Designing a minibinder against CriR

A histidine on one of the target's helices sat beneath the starting binder's long helix, offering both a ring to lean against and a hydrogen-bonding partner. The target was the transcriptional regulator CriR from Enterobacterales, possibly a single domain of it, and the binder was a 69-residue miniprotein. All structures and binding changes described here were computational predictions, not experimental observations.

Target sequence: MTEPLTLLIVEDETLLAEMHAEYIRHIPGFKQIWLAGNLAQARMMIDRFKPGLILLDNYLPDGKGITLLHELMQSRYPGGVVFTTAASDMETVAEAVT

Starting binder sequence: GIRFTERKDKNGNPYLVAQEVDEKGRPLRPNRVFIATPGHTEAAKEVVEAVEKSLKEKEKEKEKEKAKQ

Predicted starting complex, target first:
């Protein structure tokens, strides 16, 4: 039995977030997709809705997504987190995997 | 296609690194990195693939605009 999934997209570029959502909506099993444009909104929505997956960008208007990634890893958040950043941002990539 | 490699952080927690590769397994686009924690890993792989497609579409639109200049 496959349980339906929910997704939170954390991305400050609204049109890009909507493009991601459109492509993801074609994946079977996603019941709900939410969008958050900054970290404060993302934290609030994670606490309230407990999304099964989170797509997390690093550079947001109110801070860096890697701080949220580390918070979720430390708290052993049961949902999955897909963190993404530019490969040329070598410091961020190294920090994410330490 | 997308290749996922499992790695572990310094505390032993597993994570997945995603990389787009060609038919011979060589990296195609080193411009963006995806890192996934455990939890719904198969769905996370599909999300990464979808995001890569949307990013490629955005990139193609920029290239079309440059070609018209």
């Amino acid at each position: 039995m496959t349980e339906p999934l929910t997704l939170l997209i954390v991305e400050d570029e609204t049109l890009l977030a909507e493009m991601h959502a459109e492509y993801i909506r074609h994946i079977p099993g996603f019941k709900q997709i939410w969008l958050a444009g900054n970290l404060a909104q993302a934290r609030m929505m994670i606490d309230r809705f407990k999304p099964g997956l989170i797509l997390l960008d690093n550079y947001l208007p109110d801070g860096k997504g890697i701080t949220l990634l580390h918070e979720l890893m430390q708290s052993r958040y049961p949902g999955g987190v897909v963190f993404t950043t530019a490969a040329s941002d070598m410091e961020t990539v190294a920090e994410a995997v330490t | 296609g997308i290749r996922f490699t499992e790695r572990k952080d310094k505390n032993g927690n597993p994570y997945l690194v995603a990389q787009e590769v060609d038919e011979k397994g060589r990296p195609l686009r080193p411009n963006r990195v995806f890192i996934a924690t455990p939890g719904h890993t198969e769905a996370a792989k599909e999300v990464v693939e979808a995001v890569e497609k949307s990013l490629k579409e955005k990139e193609k639109e920029k290239e079309k605009e440059k070609a018209k200049q």

That histidine was target His20. The binder's helix ran past it and the neighbouring Leu16, Met19, Tyr23 and Ile24, while the binder's third strand paired with the target strand spanning Val81 to Thr85. Each design was made from, and compared with, the best design so far.

The first design, V33H, left computed binding about the same. Binder Val33, on the third strand, had touched target Ala87 and Val93. Histidine leaned on Met90 instead and kept the backbone pairing with Thr85, although binder Arg32 lost its salt bridge to target Asp57. The substitution was not kept.

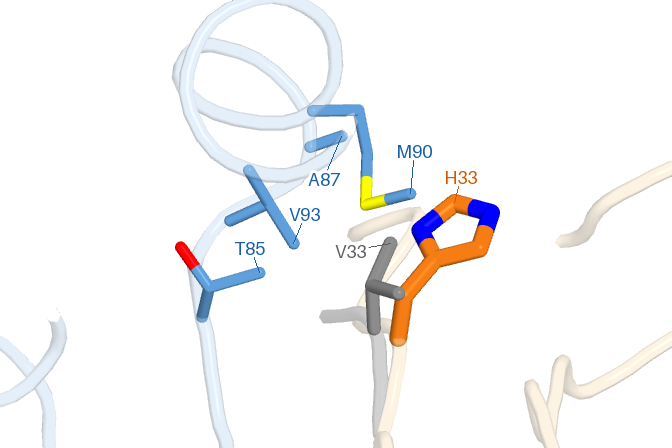
V33H beside target Thr85, Ala87, Met90 and Val93, with the old side chain gray, the new one orange and target residues blue. The close-ups each come from a single predicted structure, whose polar contacts are dashed; the text goes by what most predictions agree on, which may be fewer bonds.

K53E, on the binder's helix, was predicted to make little difference. Lysine and glutamate both rested against target Tyr23, suggesting that this contact relied on the side chain's carbon atoms more than its charge. Lysine stayed.

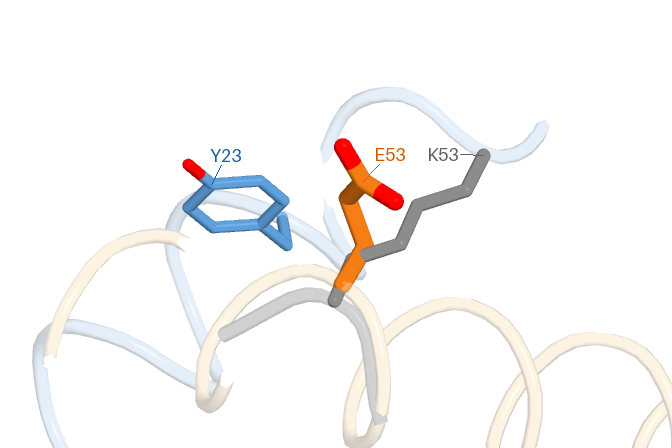
K53E beside target Tyr23.

With K10Q, the modelled interaction barely changed. This binder loop position touched target Thr98 with or without a positive charge, and lysine was retained.

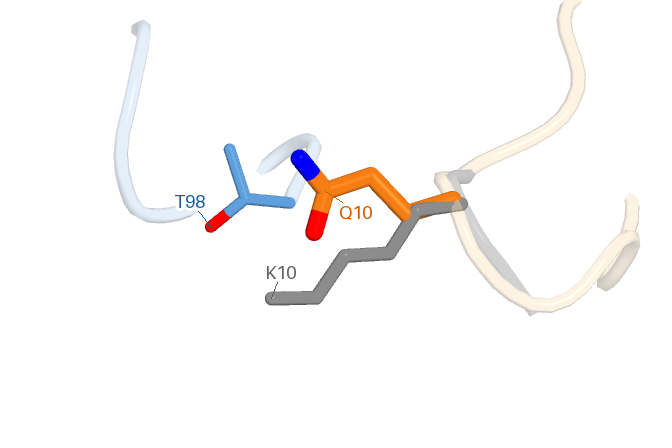
K10Q beside target Thr98.

P38R was expected neither to help nor to hurt. Binder Pro38, in the loop after the third strand, only grazed target Gly79 and Gly80, and arginine found no lasting partner. Small gains elsewhere accompanied the loss of binder Arg32's contacts, and the design was set aside.

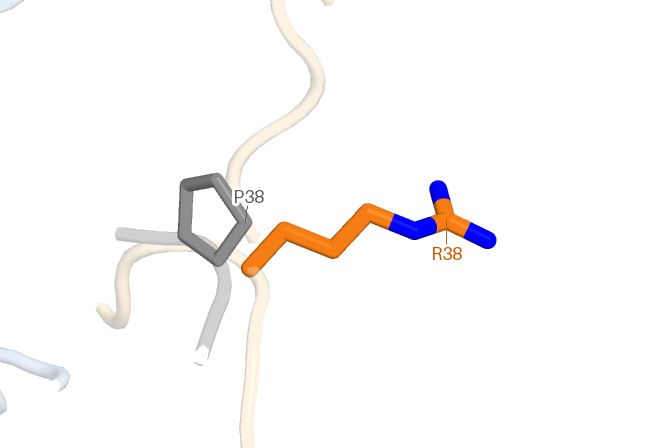
P38R, with no target residue close enough to be drawn.

Computed binding also held level with E57D. On the binder's helix, glutamate had lain against target Met19, whereas the shorter aspartate hydrogen-bonded to Tyr23. One contact apparently compensated for the other, and glutamate remained.

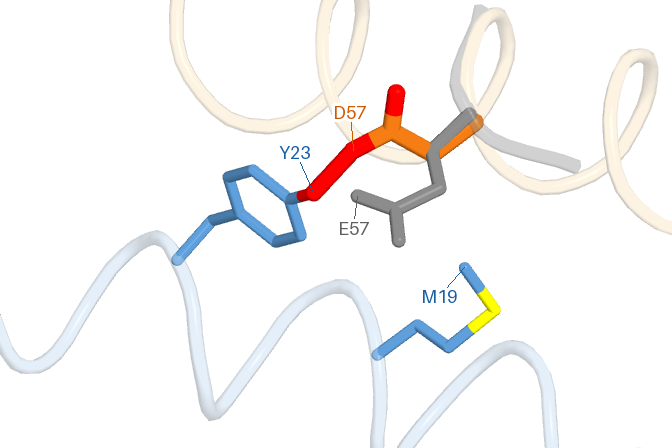
E57D beside target Met19 and Tyr23.

Y15F had no clear effect on predicted binding and was not adopted. Either ring on the binder's second strand covered target Val97, so the tyrosine hydroxyl seemed dispensable against this nonpolar side chain.

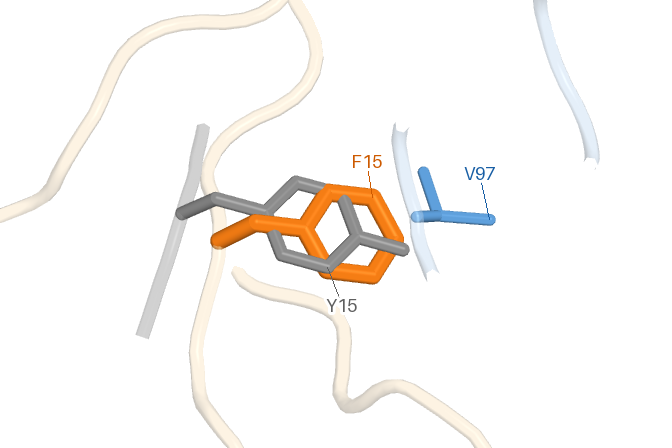
Y15F beside target Val97.

P30E+L55M was expected to bind about as well as the starting design. Binder Pro30, in a loop, had brushed target Ala87, and glutamate made no steady contact. On the helix, methionine met target Leu16 and His20 just as the similarly sized leucine had. Neither substitution was kept.

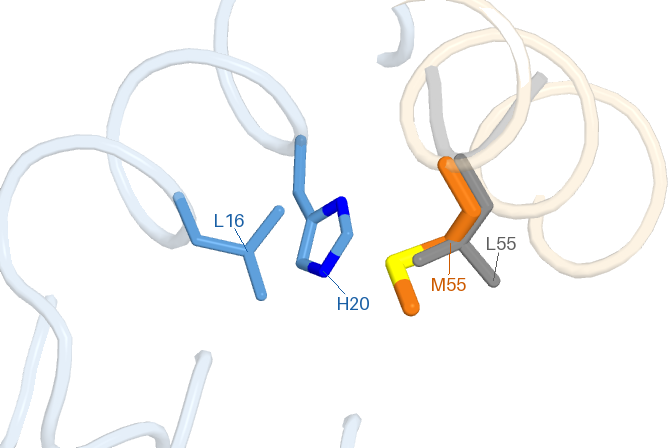
L55M beside target Leu16 and His20.

R32Q+E57D left the modelled interaction essentially unchanged. Binder Arg32, in the loop before the third strand, had formed a salt bridge with target Asp57 and a hydrogen bond with Thr84. Glutamine made neither, only skimming Thr84 and Thr85, while the binder's new aspartate again bonded to target Tyr23. The salt bridge thus looked expendable, but the pair was not carried forward.

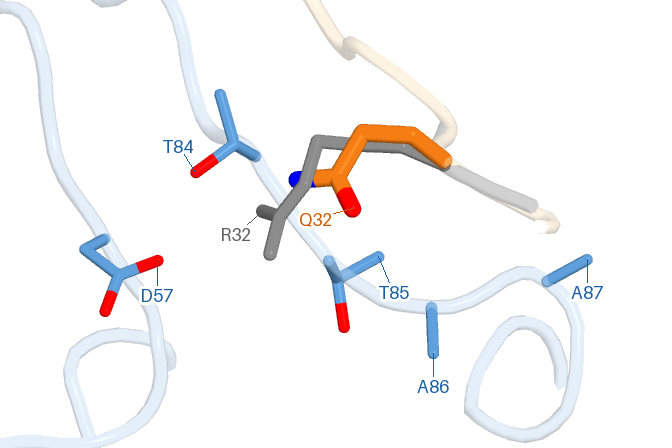
R32Q beside target Asp57, Thr84, Thr85, Ala86 and Ala87.

G39P was predicted to strengthen binding. Binder Gly39, in the loop between strand and helix, had made only glancing contact with target Leu53, Pro78 and Gly80. Proline settled against Pro78 and Gly79, and elsewhere binder Asp9 reached target Thr98 and binder Ile35 reached Val93. Replacing a flexible residue that lacks a side chain may have both filled space and steadied the loop. This became the best design so far.

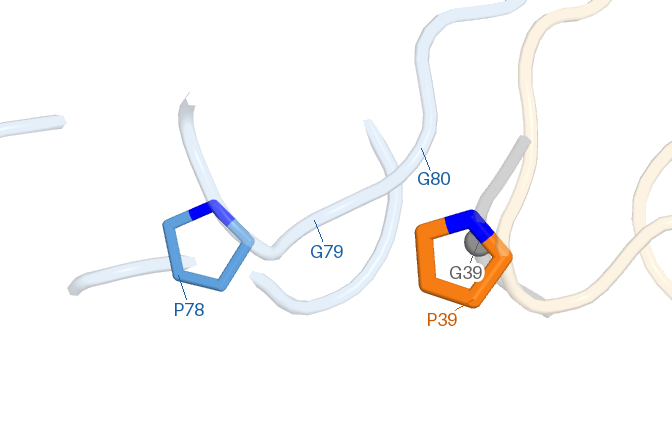
G39P beside target Pro78, Gly79 and Gly80.

I35M moved computed binding little. Binder Ile35, on the third strand, paired its backbone with target Phe83 and touched Val93. Methionine preserved both contacts and extended to Leu69 and Val97, but the extra reach brought no evident benefit, so isoleucine stayed.

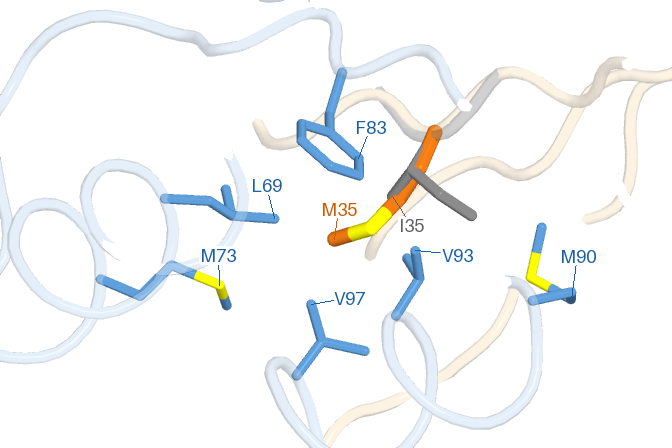
I35M beside target Leu69, Met73, Phe83, Met90, Val93 and Val97.

The modelled interaction got weaker with P38L, which was dropped. Leucine lost the binder proline's faint contact with target Gly79 and Gly80, and binder Asp9 left target Thr98. Arginine had lacked a partner here too without a penalty, albeit before G39P, so the contacts did not readily explain the decline.

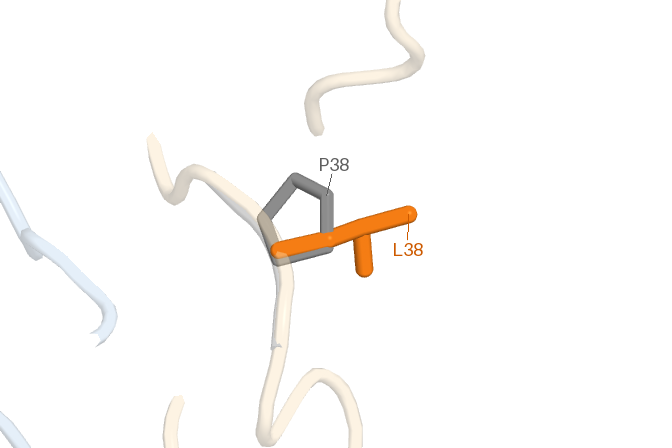
P38L, with no target residue close enough to be drawn.

P39T was expected to perform much like the best design so far. Threonine lay against target Gly79 and Gly80, where proline had met Pro78 and Gly79. The earlier gain therefore seemed not to require the proline ring, and a compact side chain in place of glycine might have been enough. Proline was retained.

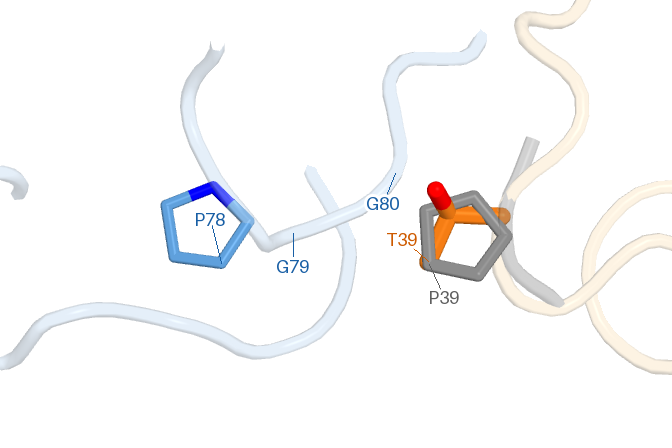
P39T beside target Pro78, Gly79 and Gly80.

Computed binding went up with V51T+L55F, both on the binder's helix. Threonine kept valine's contacts with target His20 and Leu55. Phenylalanine kept those with target Leu16 and His20 and also reached Thr84, while binder Ser54 gained a hydrogen bond to the His20 backbone. Binder Arg32 lost its salt bridge, and binder Asn31 its backbone bond to target Ala87. The broad ring may have filled the space between the target's helix and strand better, though neither substitution was tested alone. Both were carried forward.

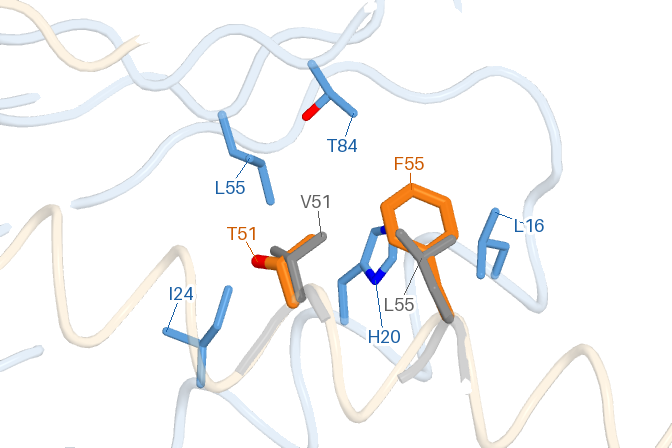
V51T+L55F beside target Leu16, His20, Ile24, Leu55 and Thr84.

K58R, further along the helix, was expected to help. By this stage binder Lys58 lay against target Leu16 and Met19 without its original salt bridge to Glu13. Arginine held those contacts, added Leu15 and restored the bridge. Its longer reach and broad charged tip probably let it cover the nonpolar patch and meet the acid at once. This became the best design so far.

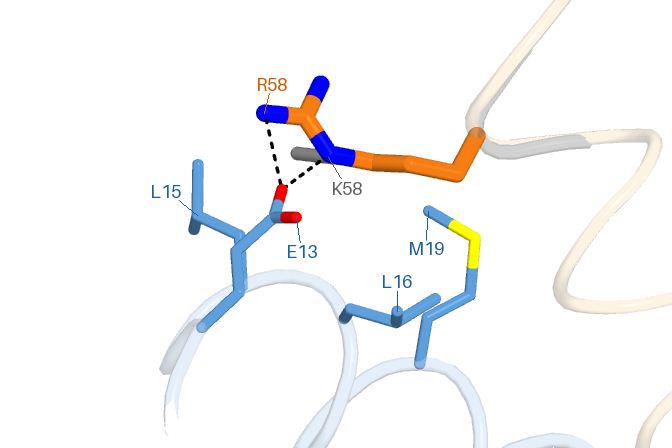
K58R beside target Glu13, Leu15, Leu16 and Met19.

V33Y+V47I was predicted to weaken binding. On the binder's strand, tyrosine kept valine's contacts with target Thr85, Ala87 and Met90. On the helix, isoleucine added target Leu7, Leu53 and Val82 to the Ile24, Phe30 and Leu55 that valine had touched. Meanwhile binder Arg32 left target Thr84, and binder Ser54 lost its bond to the His20 backbone. Wider hydrophobic contact did not secure a gain, and the pair was discarded.

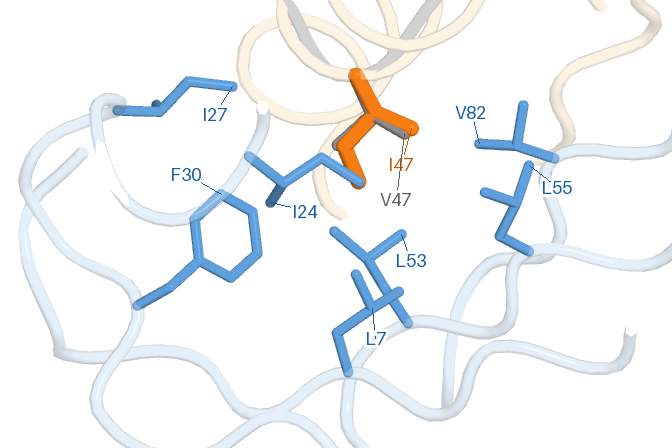
V47I beside target Leu7, Ile24, Ile27, Phe30, Leu53, Leu55 and Val82.

With V33Y alone, computed binding went down as well. Tyrosine touched target Ala87 and Val93 rather than Ala87 and Met90, and the same Arg32 and Ser54 contacts disappeared from the binder, although Arg32 regained its salt bridge. Since the smaller histidine had been tolerated in the starting design, tyrosine's bulk may have shifted the fit. Valine stayed, and the effect of V47I by itself remained unknown.

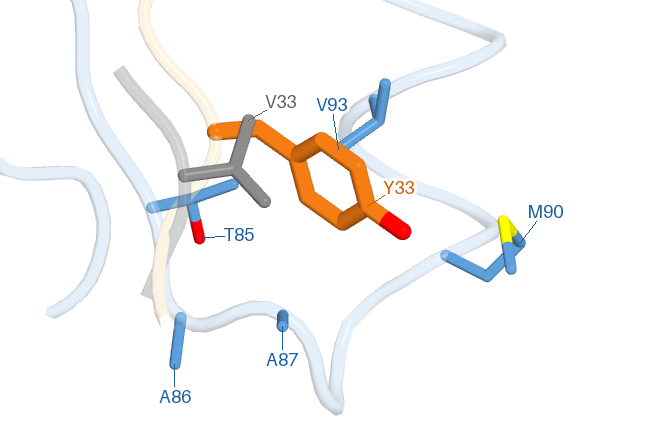
V33Y beside target Thr85, Ala86, Ala87, Met90 and Val93.

H40N+S54A was expected to be a weaker binder. In the binder's loop, asparagine kept histidine's contact with target Leu5 but exchanged Leu53 for a hydrogen bond to the Gly52 backbone. On the helix, alanine still touched target Met19, His20 and Tyr23 but could not make the serine hydroxyl's hydrogen bonds to Met19 and His20. Their loss was a plausible cause, though the two substitutions were not separated. Neither was kept.

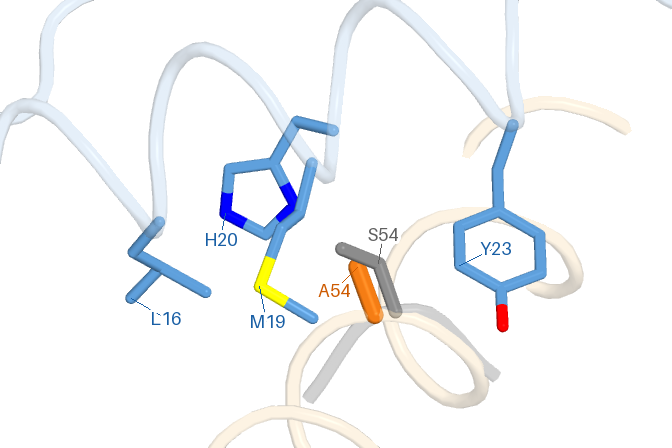
S54A beside target Leu16, Met19, His20 and Tyr23.

The best design overall carried G39P+V51T+L55F+K58R. It was predicted to bind far more strongly than the starting design, with a confidently modelled interface.

Final binder sequence: GIRFTERKDKNGNPYLVAQEVDEKGRPLRPNRVFIATPPHTEAAKEVVEATEKSFKEREKEKEKEKAKQ

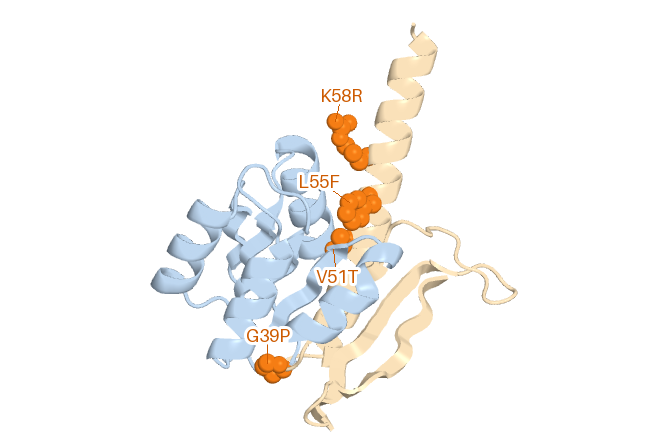
The final complex, with the target pale blue, the binder pale orange and side chains that differ from the start as orange spheres.

Taken together, the predictions favored a binder that paired its strand with target Val81, Phe83 and Thr85 through positions 37, 35 and 33, and laid its helix across the surface around target His20. Along that helix, they favored Val47 against target Ile24 and Phe30, Thr51 together with the aromatic Phe55 around His20, and Arg58 spanning Leu15, Leu16, Met19 and the acidic Glu13. In the binder's loop, position 39 did best with a compact side chain, proline or threonine, against the target loop around Gly79.

The predictions argued against tyrosine at binder position 33, leucine at 38, and giving up His40 and the Ser54 hydroxyl together. They were largely indifferent to the charge changes tried at binder positions 10, 32 and 53, and a longer hydrophobic side chain at 35 offered no advantage despite touching more of the target.